Mutations in a nanobody designed against a Yersiniaceae tail fiber assembly protein

Target sequence: MYQRALAGDYGVVSVCPDDGNYYEWDCSGWVLARTHAELEQEADEYKKANLLTLAAEAIAPLQDAVDLAIATDSEKELITAWKKYRVLLMKIDIAQSPDIIWPVVPE

Starting nanobody sequence: QVQLQESGGGLVQAGGSLRLSCAVSGINEIILFWYWYRQAPGKQRELVAIIPYFRSALYADSAKGRFTISRDNTKNTVYLQMDNLKPEDTAVYYCNAFGPRGDYWGQGTQVTVSS

The site on this tail fiber assembly protein centers on a helix carrying E42, Y46, K47, N50, L51, L54 and E57. The nanobody's CDR1 and CDR2 lie against this helix, CDR3 also reaches target V105 and E107, and the framework meets target D18, Y22, R34 and H36. Residues are numbered sequentially along each chain, not by an antibody scheme, and all mutations are in the binder. Structures and binding outcomes alike are computed, and none is measured.

The starting design is the initial running best. The first mutant combines Y35→F in CDR1, where the tyrosine grazes target K47, with L58→V in CDR2, where the leucine rests on target E42 and Y46. Introducing the pair greatly decreases predicted affinity. No reliable complex is modelled, so the effects of losing a hydroxyl and shortening a hydrophobic side chain cannot be separated.

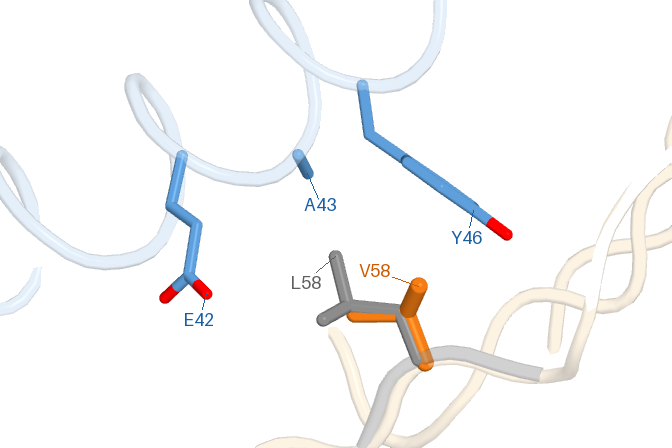
L58→V, laid onto the earlier design's pose beside target E42, A43 and Y46, with the old side chain gray, the new one orange and target residues blue, as in all close-ups. Dashes in these pictures mark polar contacts in a single prediction; the text follows the consensus of the predictions, so the two can differ.

P52→N and A57→P both fall in CDR2, where P52 lies against target Y46 and N50 and A57 makes no lasting contact. Together they give an improvement in predicted binding and are carried forward. N52 hydrogen-bonds to target N50 and, through its backbone, to Y46, while P57 only brushes Y46. Binder F33 also gains contact with Y46, although binder R55 loses its salt bridge to target E57. Replacing proline frees a backbone NH and adds a polar side chain, which may explain the gain, but neither mutation is tested alone.

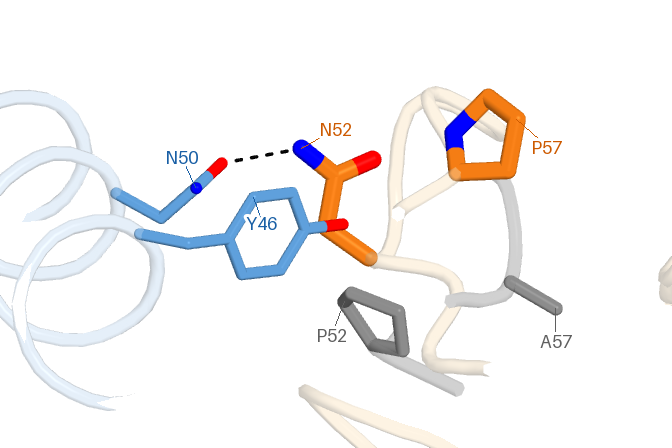
P52→N and A57→P with target Y46 and N50.

Y35→H replaces the tyrosine near target K47, and S56→E replaces a CDR2 serine whose backbone hydrogen-bonds to target Y46. The outcome is a large predicted loss of binding. The mutant has no dependable pose, and either the smaller ring or the added charge could be responsible.

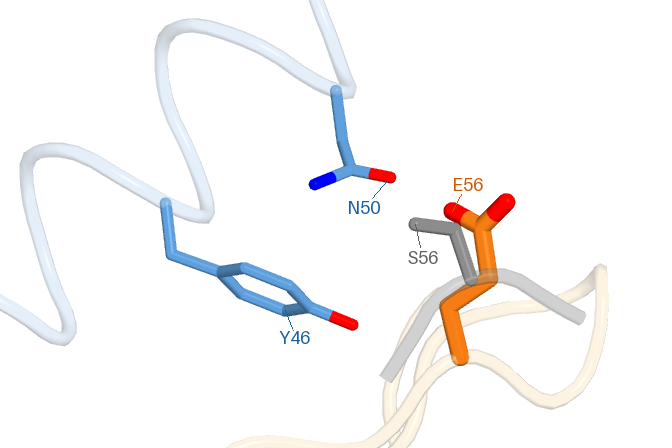
S56→E with target Y46 and N50.

Y35→N is paired with Y59→H in CDR2. Both tyrosines touch the target only lightly, Y35 at K47 and Y59 at R34 and L39. Predicted affinity is sharply reduced, and the binder cannot be placed with confidence. Such slight contacts do not explain the loss; one or both rings may instead support the binder's own structure.

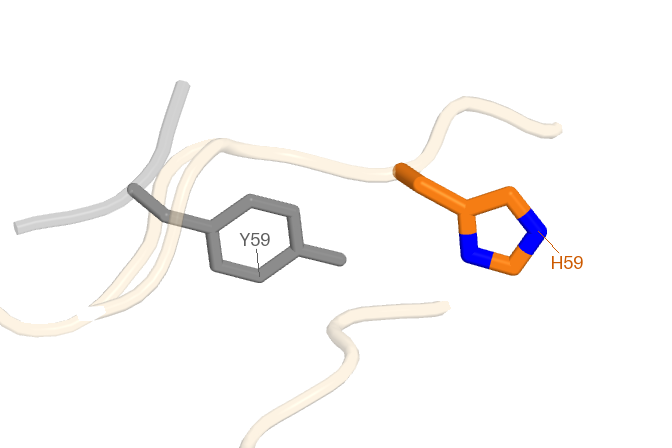
Y59→H laid onto the earlier design's pose, with no target residue near enough to draw.

P57→K alone replaces the proline that brushes target Y46. This mutant is predicted to bind worse. Lysine makes the same faint contact, so the interface offers no explanation, though proline may help by restricting the CDR2 backbone.

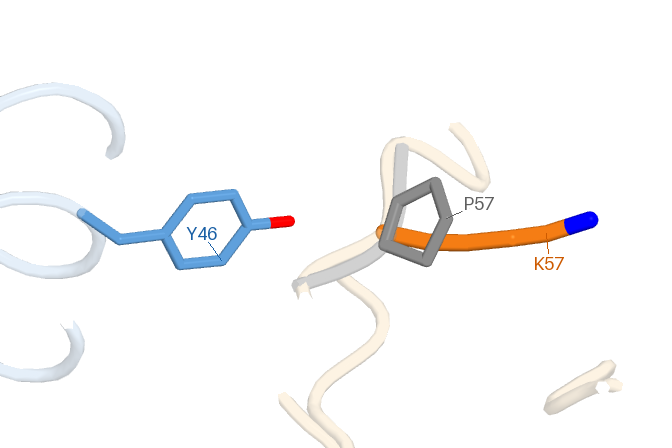
P57→K with target Y46.

F33→E changes a CDR1 ring seated among target Y46, K47, N50 and L51, and N52→W changes the asparagine bonded to target Y46 and N50. The mutant shows greatly reduced predicted binding and no credible pose. A carboxylate in a largely nonpolar seat and a bulky indole in place of a small amide are both plausible causes.

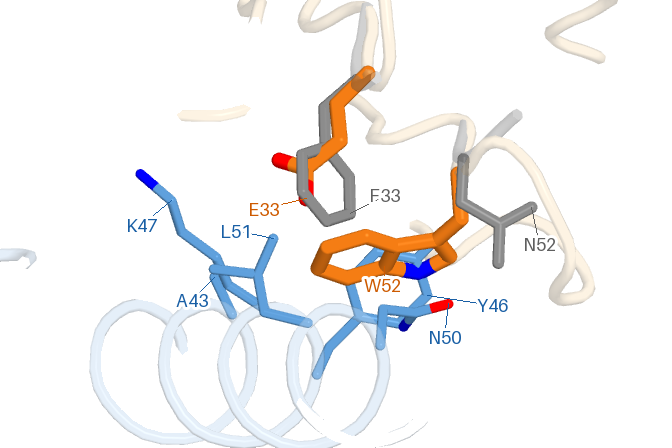
F33→E and N52→W laid onto the earlier design's pose, with target A43, Y46, K47, N50 and L51.

F54→K replaces a CDR2 phenylalanine that only skims target E57. Introducing it greatly increases predicted affinity, and the mutant becomes the running best. K54 forms a salt bridge with E57, and neighboring binder Y53 now lies against target L54. The likely reason is charge complementarity: an aromatic ring offers a carboxylate little, whereas lysine gives it a partner, which it has lacked since the bridge from binder R55 was lost.

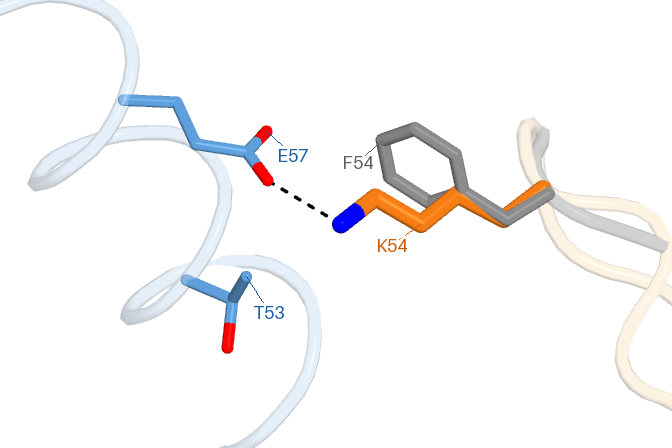
F54→K with target T53 and E57.

L58→V is now made alone, at a leucine that covers target E42, A43 and Y46. What follows is a steep decline in predicted binding. Valine keeps only Y46 and the pose shifts, costing binder N52 its backbone bond to Y46 and binder F98 its contact with target V105. Leucine's extra reach appears to hold the binder in register on the helix, and this mutation could have been enough to account for the first mutant's loss.

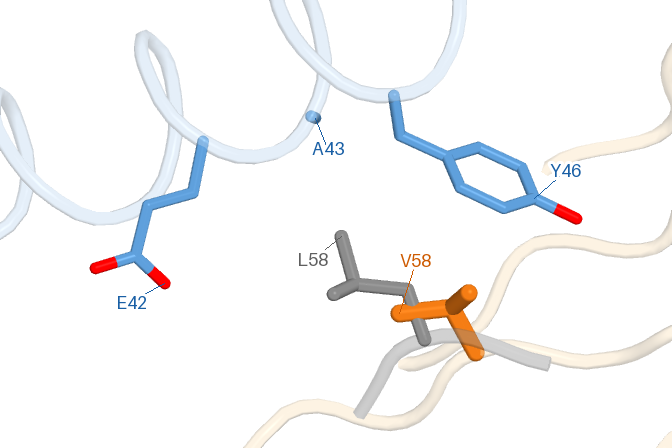
L58→V with target E42, A43 and Y46.

F33→L alters the ring among target Y46, K47, N50 and L51, while P100→D alters a CDR3 proline against target V105 and E107. The result is a large loss of computed binding. L33 retains only K47 and N50, and D100 only V105. Binder F98 picks up target L51, but binder L32 leaves V105, L58 leaves A43, and N52 loses its backbone bond to Y46. Leucine probably underfills the ring's seat, and aspartate may be repelled by E107; their shares are unresolved.

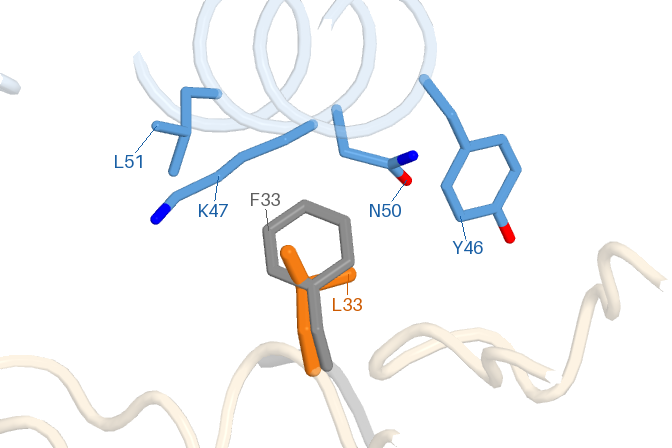
F33→L with target Y46, K47, N50 and L51.

S56→D changes the serine whose backbone bonds to target Y46. Predicted affinity is essentially unchanged, and the running best keeps serine. Aspartate preserves the bond, as is reasonable for a main-chain interaction. Negative charge is therefore tolerated here, which hints that Y35→H was the more costly partner of S56→E, although glutamate is longer than aspartate.

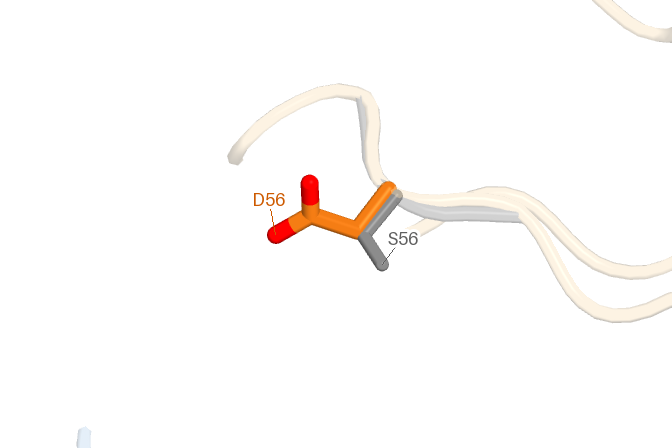
S56→D, with no target residue near enough to draw.

I50→R replaces a CDR2 isoleucine against target A43 and Y46, and K54→H replaces the lysine paired with target E57. This mutant is predicted to bind far worse, and its placement is uncertain. Arginine would bring a long, charged side chain into a nonpolar contact, while the shorter, mostly neutral histidine is a poor substitute in a salt bridge. Either could suffice.

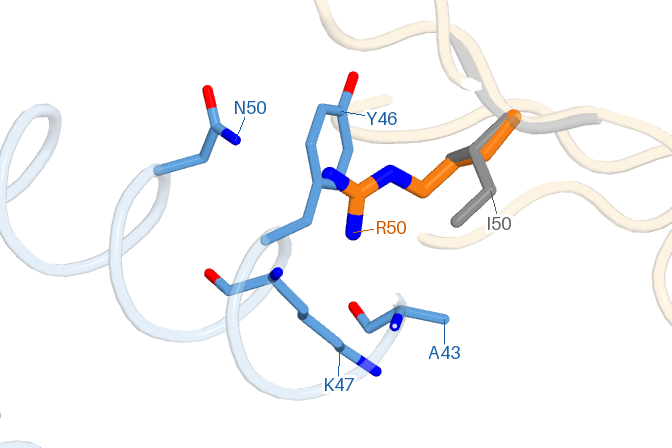
I50→R laid onto the earlier design's pose, with target A43, Y46, K47 and N50.

N52→Y removes the asparagine bonded to target Y46 and N50, and P57→L removes the proline at the edge of Y46. The mutant shows much weaker predicted binding, with no trustworthy complex. Lost hydrogen bonding and a looser CDR2 may both contribute.

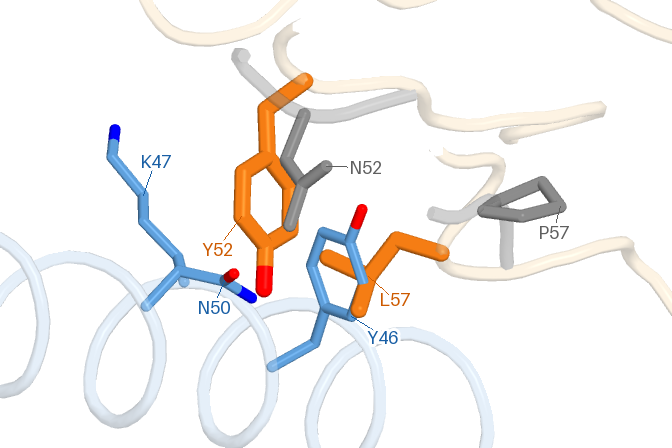
N52→Y and P57→L laid onto the earlier design's pose, with target Y46, K47 and N50.

S56→N, at the backbone contact with target Y46, is combined with L58→V, at the contact with target E42, A43 and Y46. Introducing both greatly lowers predicted affinity. N56 keeps the backbone bond, V58 again reaches only Y46, and binder N52 trades its backbone bond to Y46 for a side-chain one. The resemblance to L58→V alone suggests that valine is the main cause and that asparagine does not compensate.

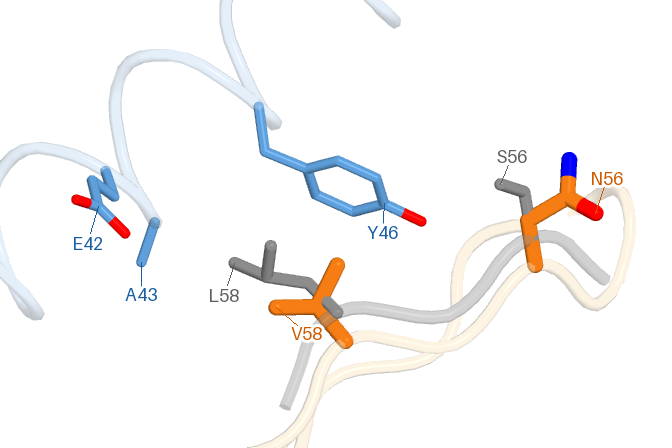
S56→N and L58→V with target E42, A43 and Y46.

Y35→Q changes the tyrosine grazing target K47, and R101→K changes a CDR3 arginine salt-bridged to target E107. Together they bring a large decline in predicted binding. Q35 hydrogen-bonds to K47, but K101 hardly reaches E107. Binder F98 also loses target K47 and V105, and framework L47 loses target L39. The new bond evidently cannot offset these changes, which may reflect lysine's shorter reach, the missing ring at position 35, or both.

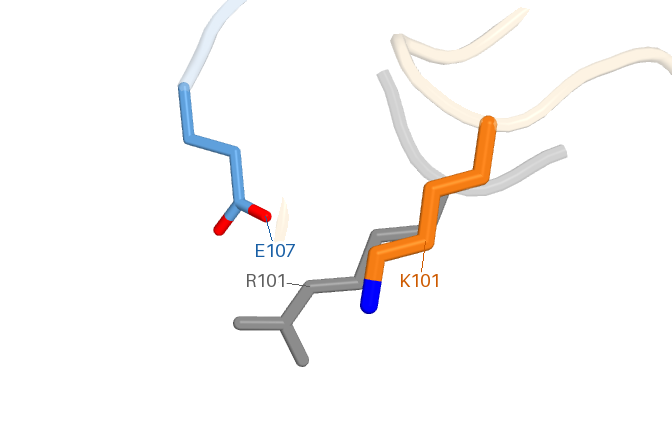
R101→K with target E107.

E29→S replaces a CDR1 glutamate with no persistent target contact, and F98→W replaces a CDR3 ring lying on target K47 and V105. The outcome is a gain in predicted binding, and both mutations enter the running best. W98 keeps those contacts and extends to target L51 and W102, binder Y35 now hydrogen-bonds to K47, and S29 lightly touches target E107. The larger indole probably fills this hydrophobic patch better, though removing a negative charge near E107 may also help.

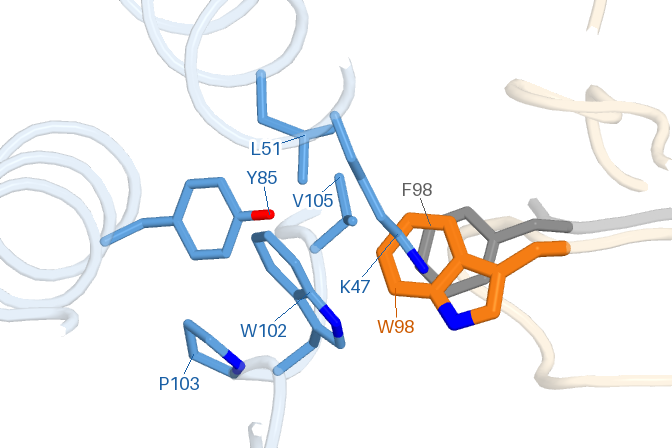
F98→W with target K47, L51, Y85, W102, P103 and V105.

F33→Y adds a hydroxyl to the ring among target Y46, K47, N50 and L51. Predicted affinity falls sharply, and no convincing pose remains. Since this is the only mutation, the seat seems either too tight for the hydroxyl or unable to satisfy it when buried.

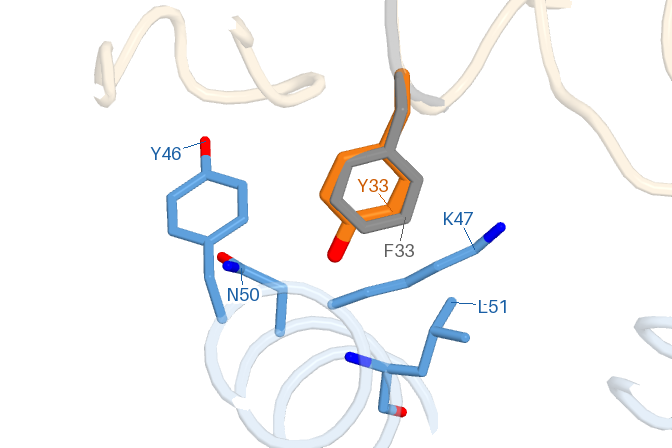
F33→Y laid onto the earlier design's pose, with target Y46, K47, N50 and L51.

Y53→D replaces a CDR2 tyrosine that rests on target L54 and hydrogen-bonds to its backbone. It is paired with W98→F, at the contact with target K47, L51, W102 and V105. The mutant is predicted to bind far worse. D53 makes no stable contact, F98 retreats to K47 and V105, and binder Y35 loses its bond to K47, while binder R55 settles against target Y46 and N50. Both mutations give up hydrophobic contact, so both probably matter.

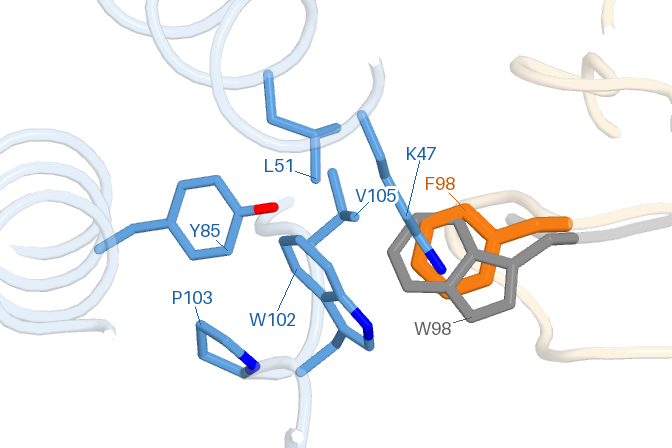
W98→F with target K47, L51, Y85, W102, P103 and V105.

N52→Y is now made alone, replacing the asparagine bonded to target Y46 and N50. The mutant shows reduced predicted binding. Y52 lies against target Y46 and K47 and bonds to the backbone of A43, but the asparagine's hydrogen bonds are gone. In the framework, binder E46 gains contact with target Y22 and H36, Q44 leaves H36, and D61 approaches the like charge of target E24. The ring appears to be accommodated only by giving up a better polar fit.

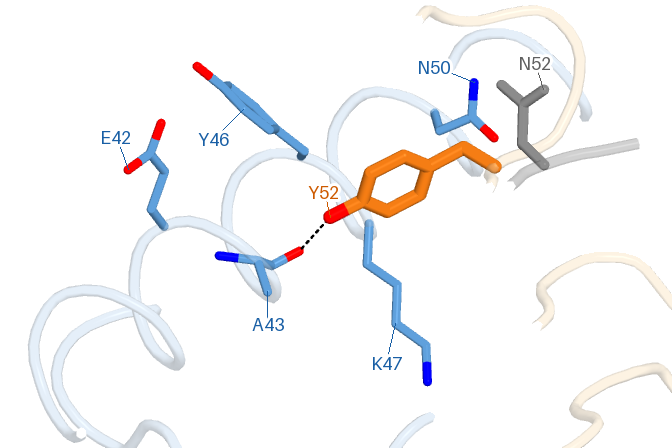
N52→Y with target E42, A43, Y46, K47 and N50.

F33→Y, at the ring among target Y46, K47, N50 and L51, is combined with Y35→W, at the tyrosine bonded to target K47. Introducing the two greatly decreases predicted affinity and leaves the pose unresolved. F33→Y does this by itself, so little can be inferred about tryptophan except that it provides no rescue.

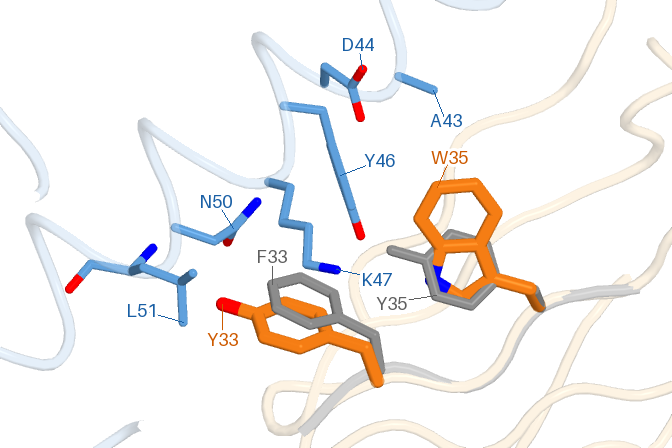
F33→Y and Y35→W laid onto the earlier design's pose, with target A43, D44, Y46, K47, N50 and L51.

The best design overall carries E29→S, P52→N, F54→K, A57→P and F98→W. It is predicted to bind far better than the starting nanobody, with a confidently modelled interface.

Final nanobody sequence: QVQLQESGGGLVQAGGSLRLSCAVSGINSIILFWYWYRQAPGKQRELVAIINYKRSPLYADSAKGRFTISRDNTKNTVYLQMDNLKPEDTAVYYCNAWGPRGDYWGQGTQVTVSS

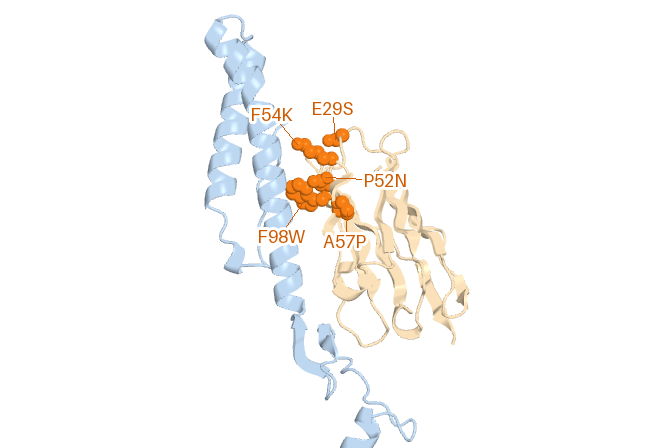
The final complex, with the target pale blue, the binder pale orange and the side chains that differ from the start shown as orange spheres.

The predictions favor a binder that fits closely sized hydrophobic side chains along the target helix. Phenylalanine at binder position 33 suits the seat formed by target Y46, K47, N50 and L51, and leucine at 58 spans target E42, A43 and Y46. Tryptophan at 98, bridging target K47 and L51 to W102 and V105, also appears favored, as do isoleucine at 50 and tyrosines at 35 and 53, although these four positions were changed only alongside others.

Around this core, the predictions favor matched polar partners, most clearly lysine at binder position 54 for target E57. Asparagine at 52 suits target Y46 and N50, arginine at 101 pairs with target E107, and proline is preferred over lysine at 57. Position 56 binds through its backbone and accepts serine or aspartate. The changes to avoid, by these predictions, are a hydroxyl on the ring at 33, a shorter side chain at 58 and a bulky aromatic at 52. Replacing Y35 also warrants caution, since every mutant that does so is predicted to bind far worse.